# Designing a minibinder for tRNA wybutosine-synthesizing protein 3

The target is tRNA wybutosine-synthesizing protein 3 from Saccharomycetales.

Target sequence: MAAQNAFEQKKRAILNEIDSTQPDLSPKGTIDELCLPIIDLINASADMVTTSSCSGRVSVFLEGTKSYNGEVKIGGKGQGGKWLYVTHDREKVIGWLDELKSKSEFSFELSGKEIPTEKVTGSIRYILYKYEPFILHVKCRDFQAASKLYNTAMSCGFRESGIGSNNLVAIRINIKLDVPLGYLDETSGTLKFFVTPEYVSVLDSLSLSKFDENTRKMQALYDRIEKELINCAPDVNSKVNITPIETKEERRERKKREGMERQRQLKSPQNVL

Starting binder: GDEFYFLEFEADGYEFYVFAYRDDDYLYVLMLFKEEDGDEYDFFLFRRPRDADVYDIDFVDMKRLFMDDDYR

Modelled complex:
């Protein structure tokens, strides 16, 4: 029986989870179909495996609260935070408010009235309208692979990208909206909007523009990864499934070399951070 | 000239230790974080334009997107 290295085992396990029919914890519960081309492209490489993705979305999120040992924090998943509406489909942006109103457990007031003065503290749970762009997380075999992917993404304008623990590359871009629309009146259980329908229409139009820019950037990223990381002319990267016994000294030397390469890349502003 | 920053704070049940270095070209950031009751650190390395203000970076959001299972 041939031995396999640790990355090969991790990749196989991750791919098996992706092929599972069990829903994940994301709001959608499944992988976005719009991400499948770039996911398949990356996963064709022996040196990479995707772990998380989002094609870009509009979300309407009700903030939660968090208890703590000295501060109240509003936002995120805390107590009671939830997505009121989420769509990855550009075609469903217009009309989201009507759809939410038809399905929601909350009462609605669309008044454009003042923000309630009795809730000037940080305890107000806002309703946030967001555009959230494409995100892709990729676990890489080693820092060299992570560094190459990171620099490719940065060159395509994904300038919020980074390299994390265990050679995880987060590919991120600043195509965003994040604005309050209203708040939850907990006494009445009513979602109170302090914006007009015309203002919502402006946000929807901006979101459609964000979807379009996001799509163009995703395609540019796909094309650049294909050209530079998948279809490049590697003389060395015949991925050999043969189980070459890496001696203890060979492994030590490889890890030393990879550590030195990571240090050089971290000190070069053009190649890493 | 070159500038060095160190930030330490707690948020969302995590401890954060942020090291930043600004040279002529970029602001480089190393963000370390761990759960308050944990013993293992994770990190996230990234860069920003030279003129970025370290105090304007939303490190909690960066951790959320790196660690969050809101995405598949």
């Amino acid at each position: 029986m041939a031995a396999q290295n640790a990355f090969e085992q991790k990749k196989r396990a991750i791919l098996n989870e992706i092929d599972s029919t069990q829903p994940d914890l994301s709001p959608k519960g499944t992988i976005d179909e719009l991400c499948l081309p770039i996911i398949d492209l990356i996963n064709a490489s022996a040196d990479m495996v995707t772990t998380s993705s989002c094609s870009g979305r509009v979300s309407v999120f009700l903030e939660g609260t968090k208890s703590y040992n000295g501060e109240v924090k509003i936002g995120g998943k805390g107590q009671g935070g939830k997505w009121l509406y989420v769509t990855h489909d550009r075609e469903k942006v217009i009309g989201w408010l009507d759809e939410l109103k038809s399905k929601s457990e909350f009462s609605f007031e669309l008044s454009g009235k003042e923000i309630p003065t009795e809730k000037v503290t940080g305890s107000i749970r806002y309703i946030l309208y967001k555009y959230e762009p494409f995100i892709l997380h990729v676990k890489c075999r080693d820092f060299q692979a992570a560094s190459k992917l990171y620099n490719t993404a940065m060159s395509c304008g994904f300038r919020e990208s980074g390299i994390g623990s265990n050679n995880l590359v987060a590919i991120r871009i600043n195509i965003k909206l994040d604005v309050p629309l209203g708040y939850l009146d907990e006494t009445s259980g009513t979602l109170k909007f302090f914006v007009t329908p015309e203002y919502v229409s402006v946000l929807d139009s901006l979101s459609l523009s964000k979807f379009d820019e996001n799509t163009r950037k995703m395609q540019a990223l796909y094309d650049r990864i294909e050209k530079e990381l998948i279809n490049c002319a590697p003389d060395v990267n015949s991925k050999v499934n043969i189980t070459p016994i890496e001696t203890k000294e060979e492994r030590r030397e490889r890890k030393k070399r990879e550590g030195m390469e990571r240090q050089r890349q971290l000190k070069s502003p053009q190649n890493v951070l | 000239g070159d500038e060095f920053y160190f930030l330490e704070f707690e948020a969302d049940g995590y401890e954060f230790y942020v090291f930043a270095y600004r040279d002529d070209d970029y602001l480089y950031v190393l963000m370390l974080f761990k759960e308050e009751d944990g013993d293992e650190y994770d990190f996230f390395l990234f860069r920003r334009p030279r003129d970025a203000d370290v105090y304007d970076i939303d490190f909690v959001d960066m951790k959320r997107l790196f660690m969050d299972d809101d995405y598949r």

Every structure and every shift in binding described here comes from computation, and none has been checked by experiment.

## The binder's fourth strand and the loop after its helix

What does F46L do to the starting binder? Predicted affinity falls sharply. Phe46, on the binder's strand 4, only grazes the target's Tyr150, Ser161 and Gly162, yet with leucine there the binder cannot be docked with confidence. Such light contacts do not explain so large an effect.

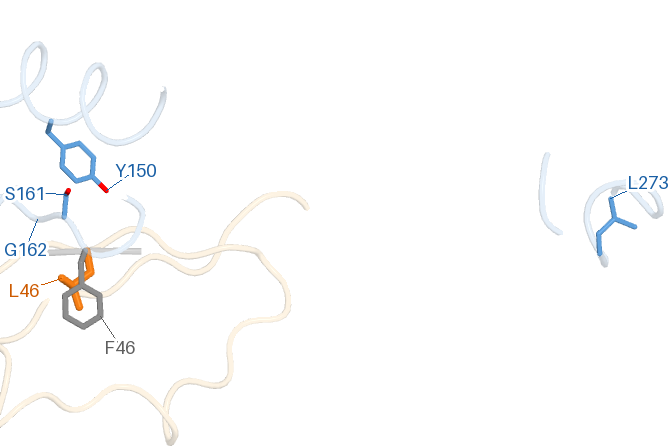
F46L near the target's Tyr150, Ser161 and Gly162, with the old side chain in gray, the new one in orange and target residues in blue. Throughout, dashed lines are the polar contacts of just the one model drawn; the text goes by what most predictions agree on, which may be fewer bonds.

How does F46I compare with the same parent? The predicted effect is negative, though less severe. Again no reliable binding pose emerges. Isoleucine, like leucine, is hydrophobic, so that property alone seems insufficient to replace the phenylalanine ring.

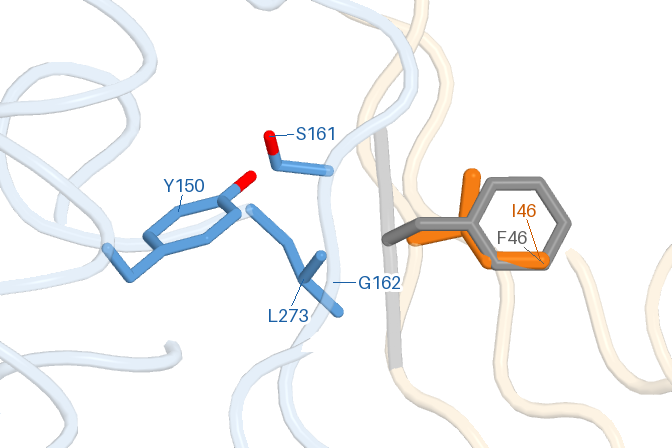
F46I, laid onto the parent's pose, near the target's Tyr150, Ser161 and Gly162.

What happens with D42N, earlier in that strand? Predicted affinity holds steady. Asp42 rests against the target's Ser165 and hydrogen-bonds to it, whereas the neutral asparagine merely brushes it. The binder's Asp69 also loses contact with the target's Leu25. Neither interaction appears essential.

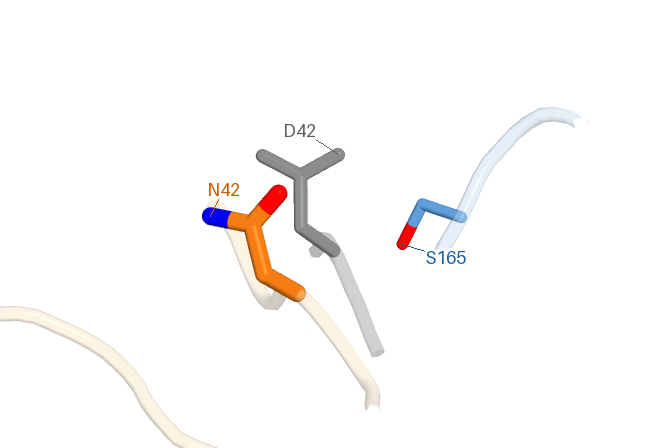
D42N beside the target's Ser165.

What about D69F, in the loop after the binder's helix? The predicted effect is neutral. Asp69 leans on the target's Leu25, but the phenylalanine only skims the target's Ser52. As the pose shifts, the binder's Tyr71 gains packing and a hydrogen bond with the target's Arg57, while the binder's Arg72 leaves the target's Ile31. These gains and losses may cancel.

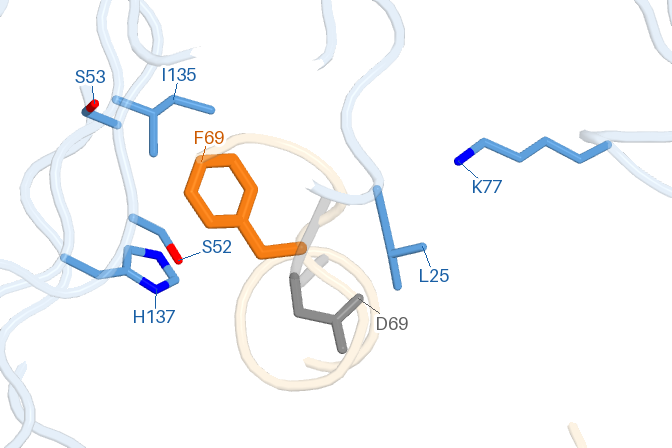
D69F among the target's Leu25, Ser52, Ser53 and Lys77.

## Strand 4 and the binder's C-terminus

How does the candidate with F46H fare? Predicted affinity is about the same as the parent's. Histidine grazes the same three target residues as phenylalanine, although a few contacts lapse elsewhere, including the salt bridge from the binder's Asp61 to the target's Arg172. A flat aromatic ring, even a polar one, may be what this position needs.

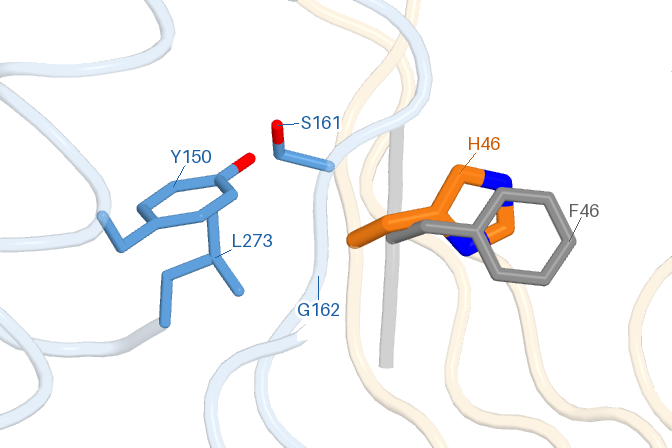
F46H near the target's Tyr150, Ser161 and Gly162.

And F46P? The predicted effect is strongly negative. Phenylalanine's light contacts give way to a complex with no dependable arrangement. Proline lacks both an aromatic ring and a backbone NH, and it probably distorts the strand.

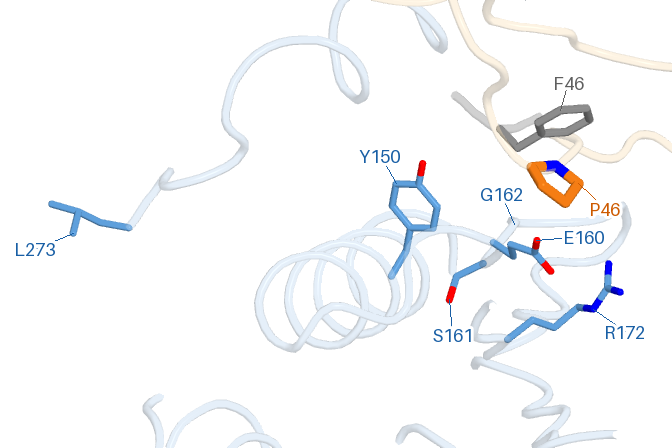
F46P near the target's Tyr150, Glu160, Ser161 and Gly162.

What does R72H do at the binder's last residue? Predicted affinity falls a long way. Arg72 packs against the target's Asp24, Thr30 and Ile31, forms a salt bridge with that aspartate, and hydrogen-bonds to the backbone of the target's Glu17. Its own backbone bonds to the target's Ser53. With histidine the placement becomes uncertain, perhaps because a rigid polar ring fits this spot poorly.

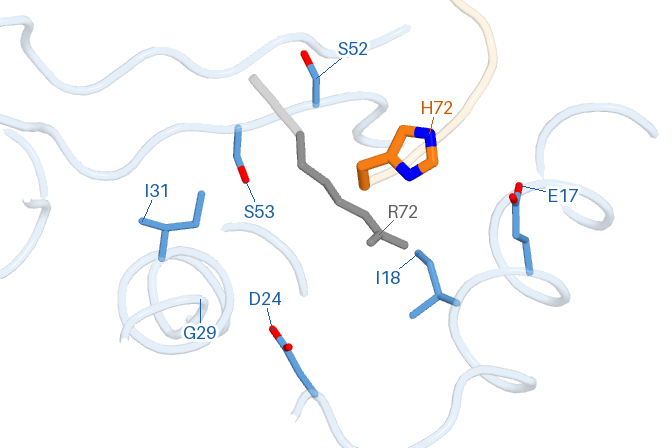
R72H among the target's Glu17, Asp24, Ile31 and Ser53.

Back on strand 4, what comes of D42H? There is no real movement in predicted affinity. Like asparagine, histidine gives up aspartate's hydrogen bond and hardly reaches the target's Ser165. The binder's Arg72 also loses its bond to the target's Glu17. Position 42 looks tolerant.

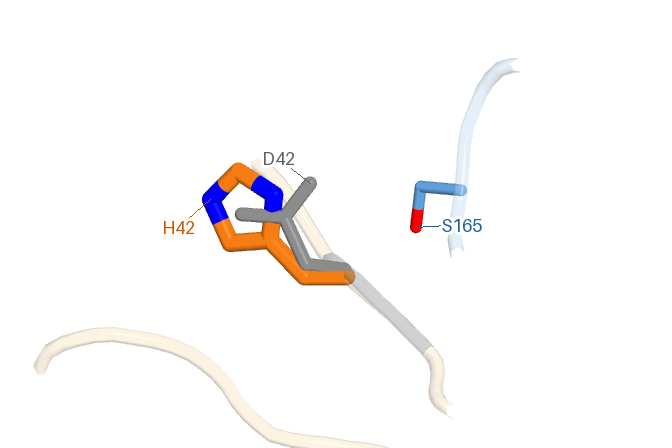
D42H beside the target's Ser165, with the parent laid onto the new pose.

Where does F46D leave the binder? Predicted affinity falls. A small, charged side chain replaces the ring near the target's Tyr150, and the docking is no longer trustworthy. This fits the suggested preference for an aromatic residue.

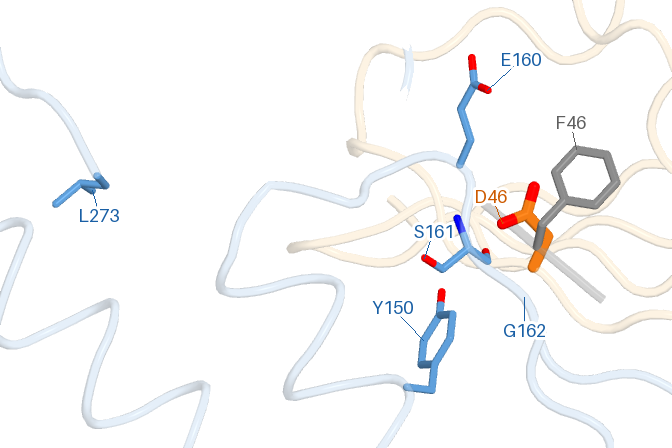
F46D near the target's Tyr150, Glu160, Ser161 and Gly162.

What follows from R72G? The predicted effect is negative and large. Glycine removes the side chain that lay against the target's Asp24, Thr30 and Ile31, and no convincing pose remains. Backbone hydrogen bonds alone seem unable to hold so flexible a terminus in place.

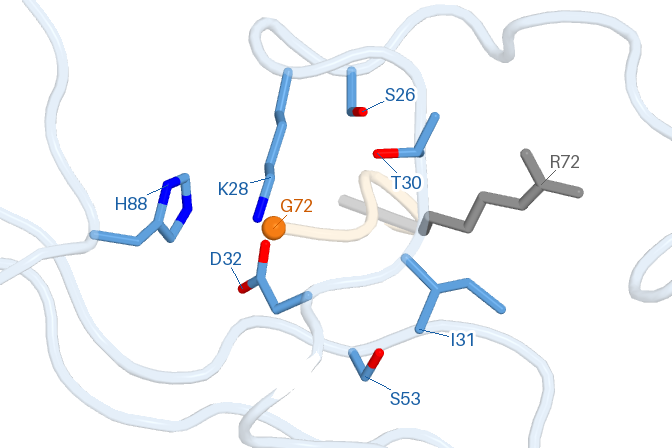
R72G, laid onto the parent's pose, near the target's Thr30, Ile31 and Ser53.

## The binder's third strand

What does V29I bring? Predicted affinity falls. Val29, on strand 3, has no lasting contact with the target, yet the isoleucine candidate cannot be placed reliably. The contacts offer no explanation, though the extra carbon might disturb the binder's own packing. The starting design is still the parent.

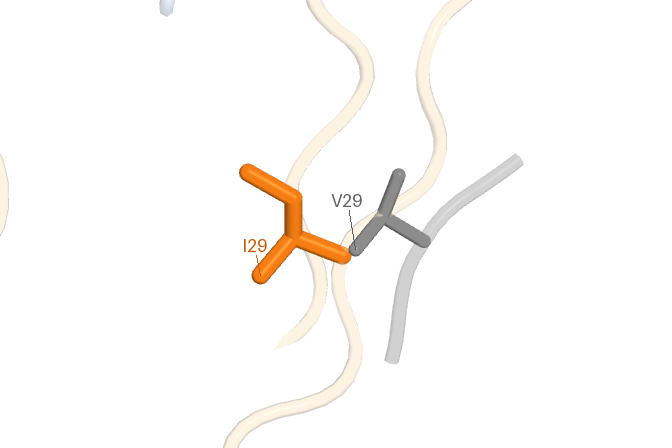
V29I, with no target residue close enough to be drawn.

## Strand 4 along the target's Gly162 to Ser165

How does the binder respond to F44E? Predicted affinity rises. Phe44 packs against the target's Gly162, Ile163 and Ala170, while glutamate keeps only the glycine contact and adds a salt bridge to the target's Arg172. Elsewhere, the binder's Asp25 pairs with the target's Lys255, and the backbone of the binder's Asp70 bonds to the target's Arg57. An acid may suit the neighbourhood of Arg172 better than a bulky ring does. This candidate becomes the parent.

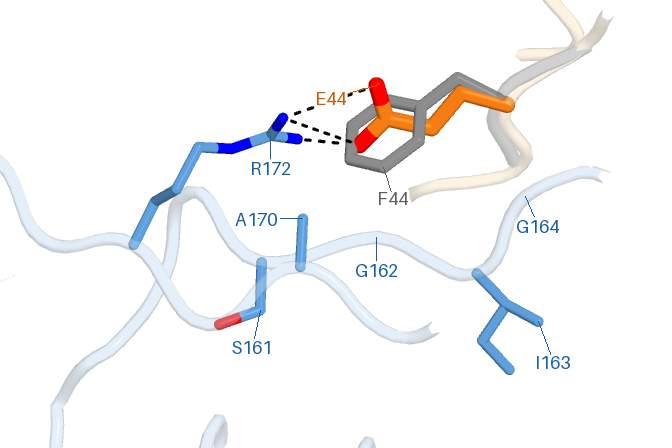
F44E near the target's Gly162, Ile163, Ala170 and Arg172, with the earlier binder laid onto the new pose.

What does F43W do on top of that? The predicted effect is positive. Tryptophan keeps phenylalanine's packing on the target's Gly164 and Ser165, along with the backbone hydrogen bonds to that serine. The pose shifts, pairing the binder's Asp69 with the target's Lys77 but bringing the binder's Asp61 near the like-charged Glu160 of the target. The broader ring may cover these small residues better, though the contacts do not establish this. F43W is carried forward with F44E.

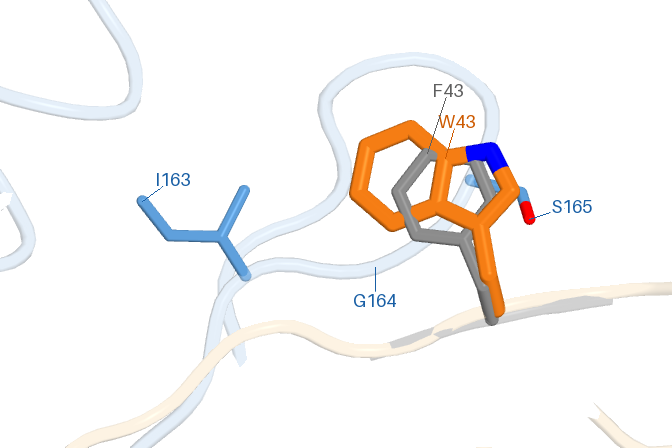
F43W beside the target's Ile163, Gly164 and Ser165, with the earlier binder laid onto the new pose.

## The C-terminus and the first residues of strand 4

What is the result of R72V in this parent? Predicted affinity rises. Valine gives up arginine's contacts with the target's Ile18 and Asp24, salt bridge included, but keeps the packing on the target's Thr30 and Ile31 and the backbone bonds to Ser53. In the shifted pose, the binder's Leu65 and Phe66 reach the target's Ser161 and Val169, respectively, and the binder's Asp42 hydrogen-bonds to the target's Ser165. A few other contacts drop away.

Arginine's stem and valine both offer aliphatic surface that histidine and glycine lack, so this may matter more than charge, although those two were tested in an earlier parent. R72V is kept.

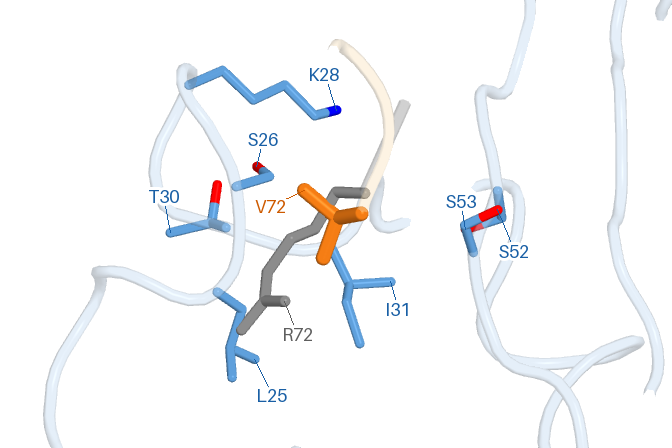
R72V near the target's Thr30, Ile31, Ser52 and Ser53.

What about adding D42E? Predicted affinity stays level. The longer acid loses aspartate's hydrogen bond and only brushes the target's Ser165. As the pose adjusts, the binder's Trp43 gains a backbone bond to that serine and packs on the target's Ile163, possibly compensating. The parent keeps Asp42.

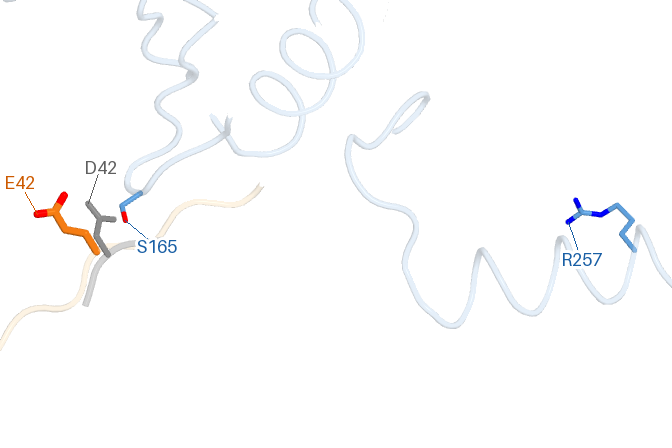
D42E with the target's Ser165 and Arg257.

What happens if E44F restores the original residue? Predicted affinity falls steeply. In this parent, Glu44 only skims the target's Gly162, Ile163 and Gly164, whereas phenylalanine packs on all three and on Ala170. However, the pose moves, and the binder's Leu65 and Phe66 lose their respective contacts with the target's Ser161 and Gly162.

Glu44 no longer shows its salt bridge in the parent, so that bond cannot be the whole explanation. The ring may instead compete with the binder's helix for the same surface, which would make its extra contacts a poor trade. Glu44 stays.

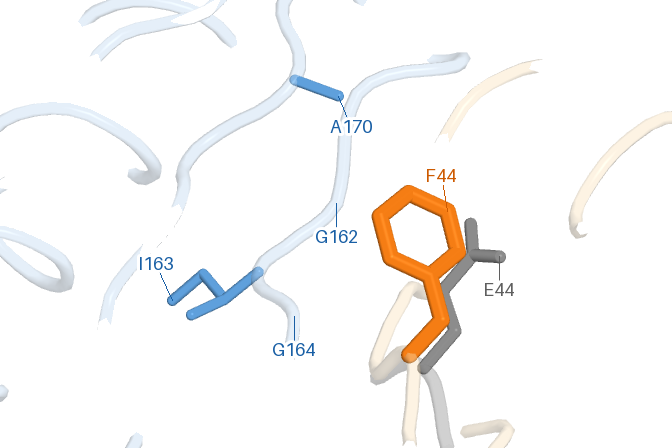
E44F near the target's Gly162, Ile163, Gly164 and Ala170.

## The interface as a whole

The best design combines F43W/F44E/R72V. Its predicted affinity is far above that of the starting binder, and its interface is modelled with confidence.

Final binder: GDEFYFLEFEADGYEFYVFAYRDDDYLYVLMLFKEEDGDEYDWELFRRPRDADVYDIDFVDMKRLFMDDDYV

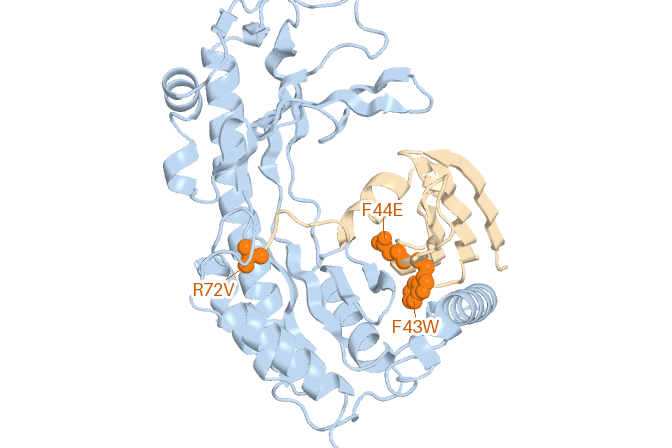
The final complex, with the target in pale blue, the binder in pale orange and the side chains that differ from the start as orange spheres.

The predictions favor a binder that lays strand 4 along the target's Gly162 to Ser165, with the binder's Leu45 pairing backbone to backbone with the target's Ile163. The binder's Arg47 meets the target's Tyr150, Asn151 and Met154. From the binder's helix, Leu65 and Phe66 cover a patch around the target's Ala170, and Asp61 pairs with the target's Arg172. In the binder's tail, Tyr71 rests on the target's Cys54, Arg57 and Ile135. These positions were not varied, so their roles rest on the modelled structure alone.

Among the binder positions tested, the predictions favor tryptophan at 43, glutamate at 44, an aromatic ring at 46 and a compact aliphatic side chain at 72, against the target's Thr30 and Ile31. Position 42 accepts several polar residues, and 69 tolerates phenylalanine. They disfavor phenylalanine at 44, leucine, isoleucine, proline or aspartate at 46, histidine or glycine at 72, and isoleucine in place of Val29.